Scientist: The surface this antibody Fv covers on an Actinomycetes acyl-CoA thioester hydrolase takes in strands, loops and a stretch of helix.

The target sequence is: MTTVYEFTPRYLEVDMQGVMFNGWYLTYVDEAMTHFIDTRGVPYSRWQELGVDVQLAHADLDWKAGIGFGDRVQVPVRTTRIGTKSFTLEFEFRRGEDVACAVSVVYVVVSADGSGSTAIPPEIAAAIG

The starting design is: VH: QVQLVQSGAEVKKPGASVKVSCKAFGYTFTEHYLHWVRQAPGQGLEWVGWIIPEYGITNYAQKFQGRVTMTRDTSISTAYMELSRLRSDDTAVYYCARADAKTASMDIWGQGTMVTVSS VL: DIQMTQSPSSVSASVGDRVTIACRASESVLSDLNWYQQRPGKAPQLLIYAASNLASGVPSRFSGSGSGTDFTLTINSLQPEDFATYYCQQDLFSPWTFGGGTKLEIK

In silico complex, binder last:
Amino acid sequence: MTTVYEFTPRYLEVDMQGVMFNGWYLTYVDEAMTHFIDTRGVPYSRWQELGVDVQLAHADLDWKAGIGFGDRVQVPVRTTRIGTKSFTLEFEFRRGEDVACAVSVVYVVVSADGSGSTAIPPEIAAAIG
Amino acid sequence: QVQLVQSGAEVKKPGASVKVSCKAFGYTFTEHYLHWVRQAPGQGLEWVGWIIPEYGITNYAQKFQGRVTMTRDTSISTAYMELSRLRSDDTAVYYCARADAKTASMDIWGQGTMVTVSS
Amino acid sequence: DIQMTQSPSSVSASVGDRVTIACRASESVLSDLNWYQQRPGKAPQLLIYAASNLASGVPSRFSGSGSGTDFTLTINSLQPEDFATYYCQQDLFSPWTFGGGTKLEIK
Repeated sequence: MTTVYEFTPRYLEVDMQGVMFNGWYLTYVDEAMTHFIDTRGVPYSRWQELGVDVQLAHADLDWKAGIGFGDRVQVPVRTTRIGTKSFTLEFEFRRGEDVACAVSVVYVVVSADGSGSTAIPPEIAAAIG
Repeated sequence: QVQLVQSGAEVKKPGASVKVSCKAFGYTFTEHYLHWVRQAPGQGLEWVGWIIPEYGITNYAQKFQGRVTMTRDTSISTAYMELSRLRSDDTAVYYCARADAKTASMDIWGQGTMVTVSS
Repeated sequence: DIQMTQSPSSVSASVGDRVTIACRASESVLSDLNWYQQRPGKAPQLLIYAASNLASGVPSRFSGSGSGTDFTLTINSLQPEDFATYYCQQDLFSPWTFGGGTKLEIK
């Protein structure tokens, strides 16, 4: 099941070369991930109620083209791997049918009490799977 | 007491299928992932896959993809592993193991089920 | 897949000795490393989870340490019941992978 996040770069996010600066991609990945879990019925507040949090353990970004001011960008998000303590989401930054950046992020579920990595609550695993 | 009790030993011919059961006692079956792990005679441990009993969601090691099916019946707190198209190198003890709800470590193991595949 | 390499493959020691067993992961598993004990003819039992935490009921003579790729299991003051095979196992990334095992033999 694919969830699509959508944005248009703001003026200050575009650099002197006319393209969105590399650092903003991870910011929009966070926004897309937030939208993904909201849409799947397990918003961040539900993770807190279940006593867990999430951390990025690894991110792989493959920049294929620039994104400019005024571009309408769609970011389909999908789960490609789910384990008992971690899961992988893939994000594609698209301008129409063209992929400008492909992103793969490994998330690790952690206990909210700071005791380290923990099992993904079954409710969350079902929602994102 | 918390325990997992598995079905008895099986002897099968190559090409057949086997279905091993694992019944949970003393804990809420739907709150824990359940793993299957096998051990060939004189060999180490090999992870086969897991199931989330509440939802029936599974994850299999690539080696077993297409030959293994993990299911459960939550009304009797029982998980099942079926392995098809058996061959002699599937001869092993098959264990079920509960994942701890917080740590995900395999904290409770069944006694094991010996599956022997021979002509 | 993350490969787990244990060393030594076997060790002989006397009651009362201190024994260490090494486990190396082919890539970082953070602290998501478990240790299991398997006595002959029995199912494995969890000893250590998350690199260094003793499982319930495990004697304090067992300890674990390490992070990233290099981990150790230490048994202080070896007892006759510690004759067993020991496995490390990572549980950060699917598929879950085990080390090849270390057989501990009592002299």

How do they meet?

Colleague: Every structure and outcome here is a prediction, with no affinity measurement behind it. Numbering is sequential along each chain; binder residues carry HC (heavy) or LC (light), and unprefixed residues are the target's. The heavy chain covers the helix around Pro122, the light chain reaches the strand bearing Val106, and both meet the loop from Gly83 to Lys85. Each candidate is compared with the template, the best design so far.

Scientist: Does HC Ala101Gly lose affinity?

Colleague: Yes, predicted affinity is lost. This CDR-H3 alanine only grazes Thr118 and Ala119, yet glycine leaves no reliable bound model. It may make the loop too flexible.

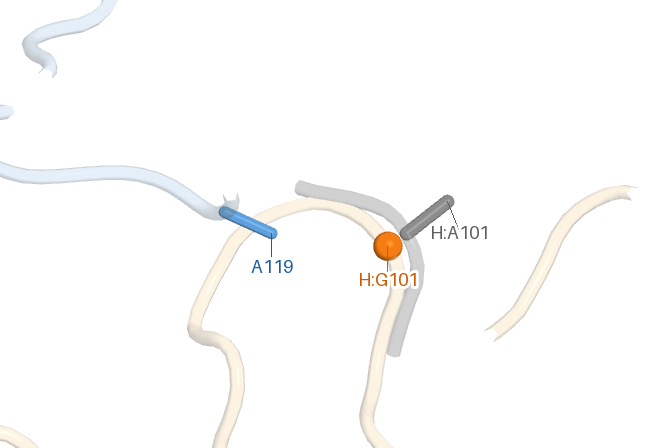
HC Ala101Gly near target Ala119, with the old side chain gray, the new orange and the target blue. Dashes in these pictures mark polar contacts in a single prediction; only those that persist from model to model count as bonds in the text.

Scientist: Describe how HC Ile52Leu + HC Ala104Gly binds.

Colleague: It is predicted to bind more weakly than the template. The CDR-H2 isoleucine rests on Pro122, and the CDR-H3 alanine against Lys85 and Ala119. The candidate cannot be placed with confidence, and this pair alone cannot assign blame.

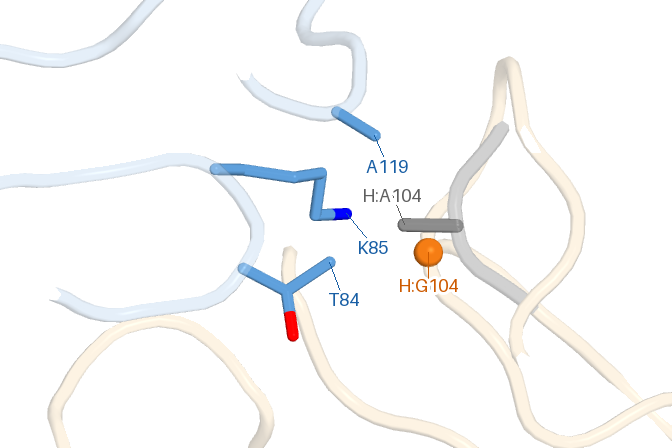
HC Ala104Gly with target Thr84, Lys85 and Ala119.

Scientist: With HC Ile52Leu alone, does the binder become less sticky?

Colleague: No, it is modelled as about equally sticky, and the template stays. Leucine covers Pro122 as its isomer does. That suggests the pair's loss comes from HC Ala104Gly, or from the combination.

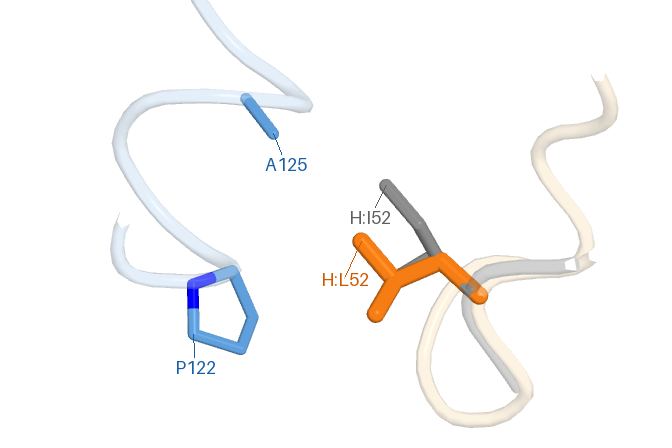
HC Ile52Leu with target Pro122 and Ala125.

Scientist: Comment on whether HC Tyr55Val favours or disfavours binding.

Colleague: It strongly disfavours predicted binding. This CDR-H2 tyrosine lies across Pro122, Glu123 and Ala126, whereas valine yields no dependable placement. A short, branched side chain probably cannot span that helix face.

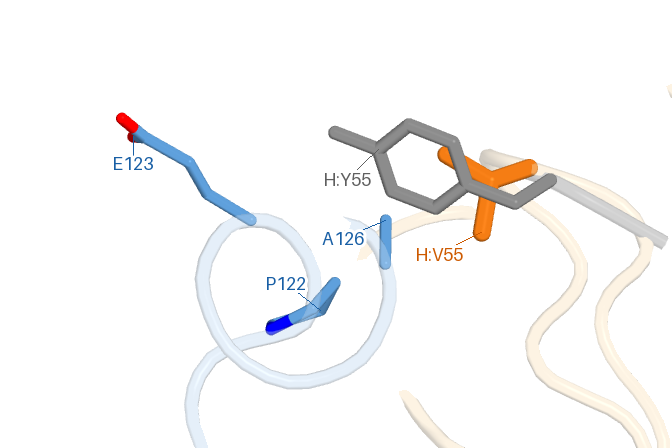
HC Tyr55Val with target Pro122, Glu123 and Ala126.

Scientist: Does LC Leu30Arg disrupt association?

Colleague: No, computed association is promoted, and this becomes the template. The CDR-L1 leucine has no lasting contact, while arginine hydrogen-bonds to Gln55 on a strand, plausibly thanks to its length and polar tip. LC Trp96 also gains a hydrogen bond to Thr84.

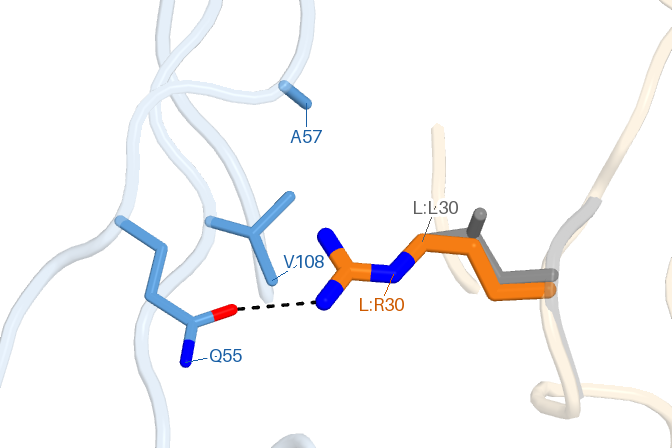
LC Leu30Arg with target Gln55, Ala57 and Val108.

Scientist: Does LC Ser94Asp lose affinity?

Colleague: No, it gains predicted affinity and is carried forward. The CDR-L3 serine bonds to Arg81 through its own backbone; aspartate instead sits against Gly83 and hydrogen-bonds to Thr84's backbone and side chain. HC Trp50 gains a bond to Thr84 and HC Lys102 to Ser115, while some light-chain contacts go, including LC Trp96's new bond. A compact hydrogen-bond acceptor seems to suit this loop.

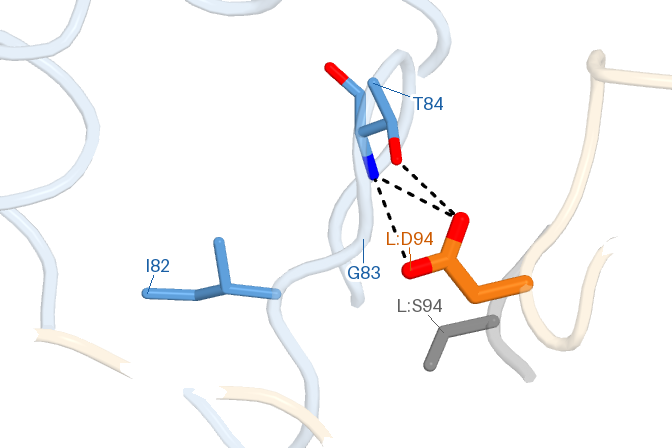
LC Ser94Asp with target Ile82, Gly83 and Thr84.

Scientist: How does LC Phe93Leu bind compared with the template?

Colleague: More weakly, by prediction. The CDR-L3 ring covers Ser86, Val106 and Val108, but leucine merely brushes Ser86 and Val106. Neighbouring contacts shift too. Being hydrophobic seems insufficient here without the ring's breadth.

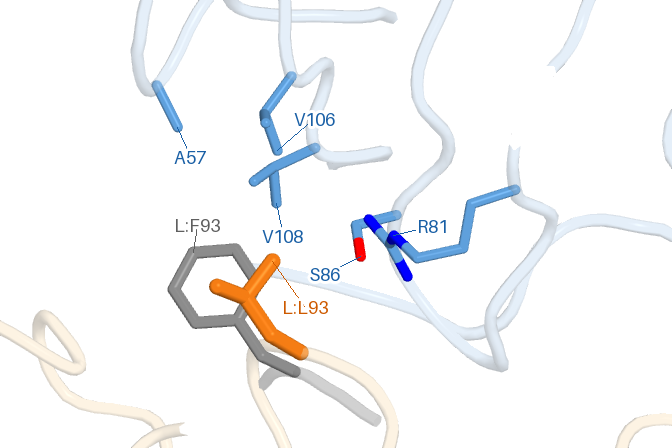
LC Phe93Leu with target Ser86, Val106 and Val108.

Scientist: With HC His35Ser, is the binder less sticky?

Colleague: Yes, it is expected to be less sticky. The CDR-H1 histidine only skims Thr84, and serine makes no consistent contact. HC Trp50 also leaves Ile82, and HC Lys102 loses Asp113 and Ser115, so histidine may support the surrounding loops.

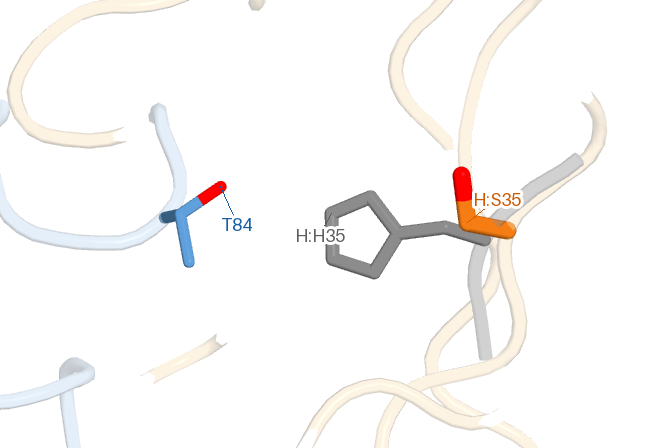
HC His35Ser with target Thr84.

Scientist: Does HC Trp50Met favour or disfavour binding?

Colleague: Neither, as predicted, so tryptophan stays. In CDR-H2 it touches Ile82 and Gly83 and hydrogen-bonds to Thr84. Methionine keeps only Gly83, and LC Asp94 loses its bond to Thr84's side chain, while LC Phe93 gains Ala57. The lost contacts appear dispensable or compensated.

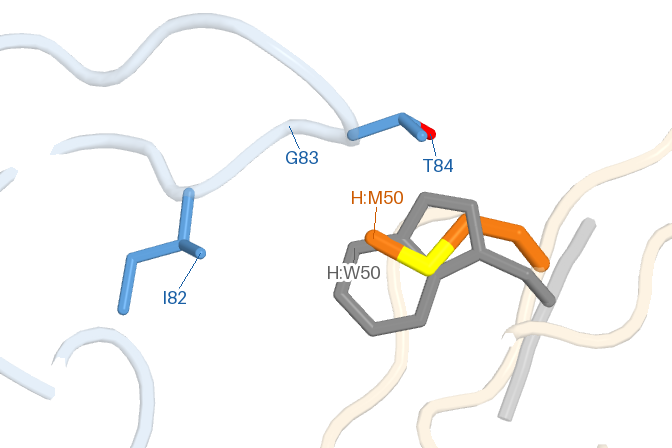
HC Trp50Met with target Ile82, Gly83 and Thr84.

Scientist: Does HC Tyr55Phe + LC Asp94Thr disrupt association?

Colleague: Yes, modelled association is severely disrupted. Phenylalanine keeps tyrosine's helix contacts. Threonine trades aspartate's Thr84 bonds for backbone-mediated ones with Arg81, Ile82 and Gly83, while the bonds from HC Trp50 to Thr84 and HC Thr103 to Lys85 disappear. The missing tyrosine hydroxyl, the rearranged loop contacts or both could be responsible.

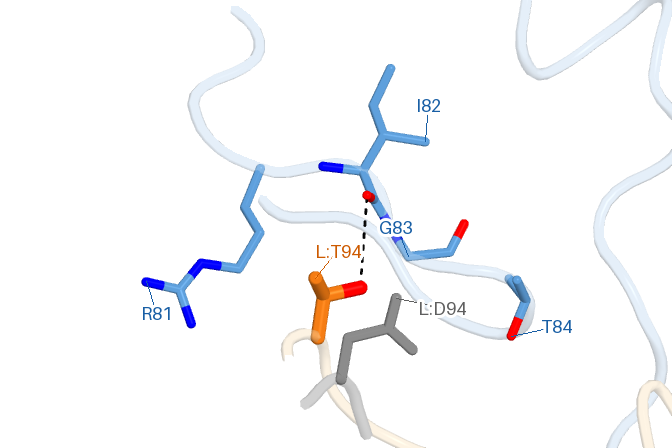
LC Asp94Thr with target Arg81, Ile82, Gly83 and Thr84.

Scientist: Does HC Tyr33Ile + LC Phe93His lose affinity?

Colleague: Yes, a great deal of predicted affinity is lost. Isoleucine in CDR-H1 still touches Thr84, but has no hydroxyl to keep tyrosine's bond to the Ile120 backbone. The more polar histidine gives up phenylalanine's hold on Ser86, Val106 and Val108. Both losses may matter, but their shares are unknown.

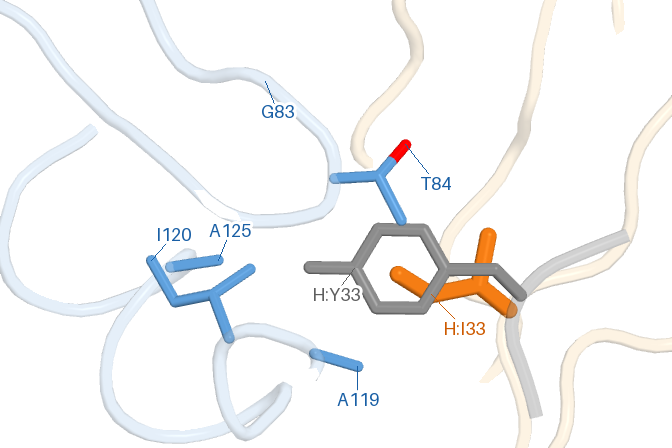
HC Tyr33Ile with target Thr84, Ala119 and Ile120.

Scientist: Describe how LC Asp94Tyr binds.

Colleague: It is computed to bind more weakly than the template. Tyrosine leans on Arg81 and bonds to it through its own backbone, abandoning Gly83 and Thr84. HC Trp50 loses its Gly83 contact and Thr84 bond, and HC Lys102 its salt bridge to Asp113. The ring may be too bulky beside this loop.

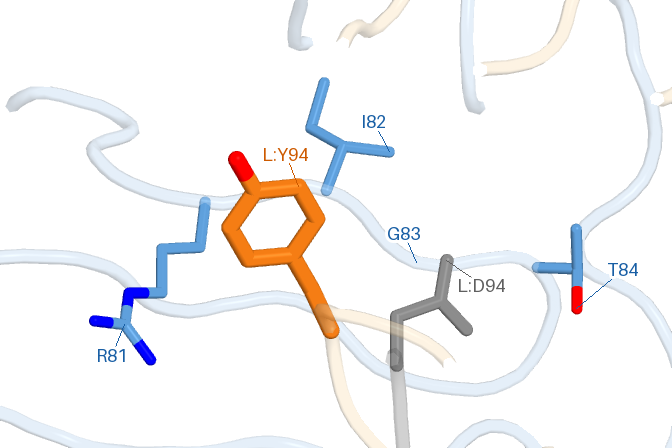
LC Asp94Tyr with target Arg81, Ile82, Gly83 and Thr84.

Scientist: With HC Ile57Gln + LC Trp96Asp, does the binder become less sticky?

Colleague: No, it is predicted to be stickier, and both replacements enter the template. The CDR-H2 isoleucine simply rests on Ala126; glutamine lies against Ala125 and hydrogen-bonds to both alanines' backbones. In CDR-L3, aspartate retains little of tryptophan's contact with Thr84. Elsewhere, framework LC Asp1 gains a salt bridge to Arg81, LC Asp91 packs against Lys85 and LC Leu92 bonds to Ser86, although LC Asp94 loses its Thr84 bonds. An amide plausibly suits exposed helix backbone, but neither replacement can be credited alone.

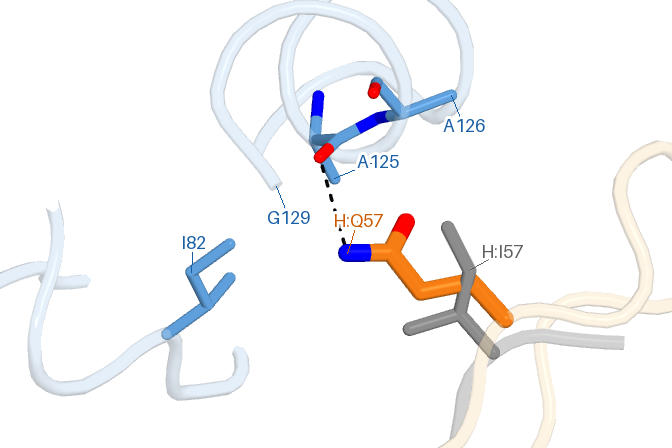
HC Ile57Gln with target Ile82, Ala125, Ala126 and Gly129.

Scientist: Comment on whether HC Ala101Ile favours or disfavours binding.

Colleague: It does neither in the prediction, so alanine stays. Alanine now grazes Ala119, and isoleucine only brushes Thr118 and Ala119. There seems to be room for bulk, but little for it to grip.

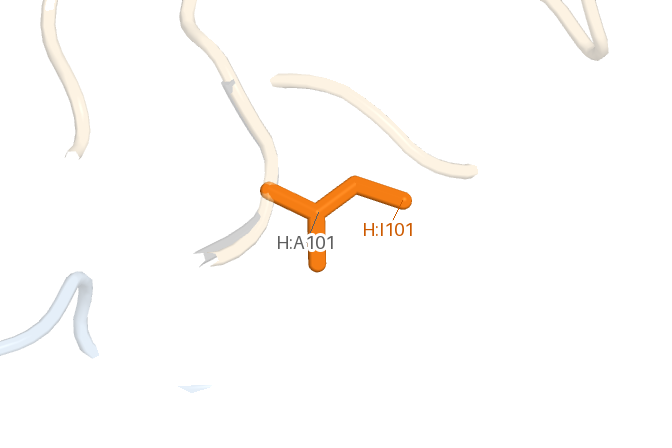
HC Ala101Ile, with no target residue near enough to draw.

Scientist: Does LC Asp94Thr alone disrupt association?

Colleague: No, predicted association is essentially unaffected, and aspartate stays. Both residues bond to Arg81 through their backbone and touch Gly83; threonine adds packing against Arg81 and Ile82. This casts suspicion on HC Tyr55Phe in the earlier pair, without proving it: aspartate has Thr84 bonds to lose in that template and none in this one.

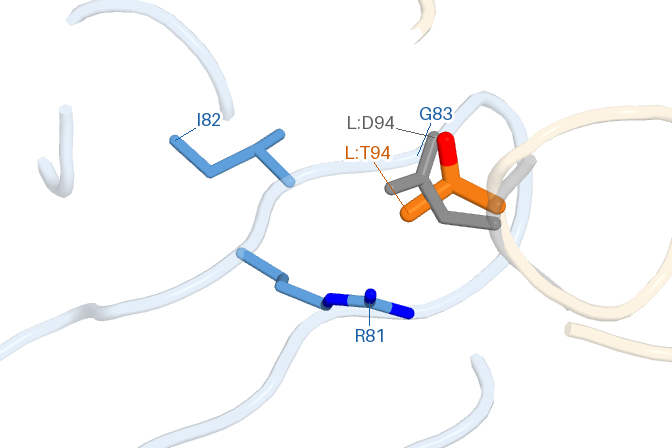
LC Asp94Thr with target Arg81, Ile82 and Gly83.

Scientist: Which design is best overall?

Colleague: HC Ile57Gln + LC Leu30Arg + LC Ser94Asp + LC Trp96Asp. It is predicted to bind far better than the start, with a confidently modelled interface.

Its sequence is: VH: QVQLVQSGAEVKKPGASVKVSCKAFGYTFTEHYLHWVRQAPGQGLEWVGWIIPEYGQTNYAQKFQGRVTMTRDTSISTAYMELSRLRSDDTAVYYCARADAKTASMDIWGQGTMVTVSS VL: DIQMTQSPSSVSASVGDRVTIACRASESVRSDLNWYQQRPGKAPQLLIYAASNLASGVPSRFSGSGSGTDFTLTINSLQPEDFATYYCQQDLFDPDTFGGGTKLEIK

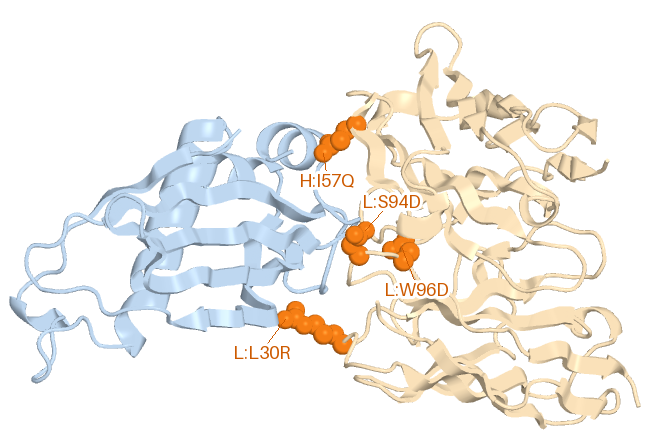
The final complex, with the target pale blue, the binder pale orange and the replaced side chains as orange spheres.

Scientist: What does this target want from a binder?

Colleague: Around the helix, the predictions favour tyrosine at HC 55 across Pro122 to Ala126, isoleucine or leucine at HC 52, and probably tyrosine at HC 33 to reach the Ile120 backbone. Glutamine at HC 57 is favoured together with aspartate at LC 96. On the strands, they favour phenylalanine at LC 93 over the valines and arginine at LC 30 reaching Gln55.

At the central loop, they favour a compact polar residue at LC 94, aspartate or, in the final setting, threonine, while HC 50 tolerates methionine in place of tryptophan. LC Asp32 and LC Asp91 pair with Lys85, and HC Lys102 with Asp113, though no replacement tests those salt bridges.

The predictions argue against shrinking the rings at HC 55 or LC 93, tyrosine at LC 94, serine at HC 35, and glycine at HC 101 or, less certainly, HC 104. Even a residue that hardly meets the target may hold its neighbours in place.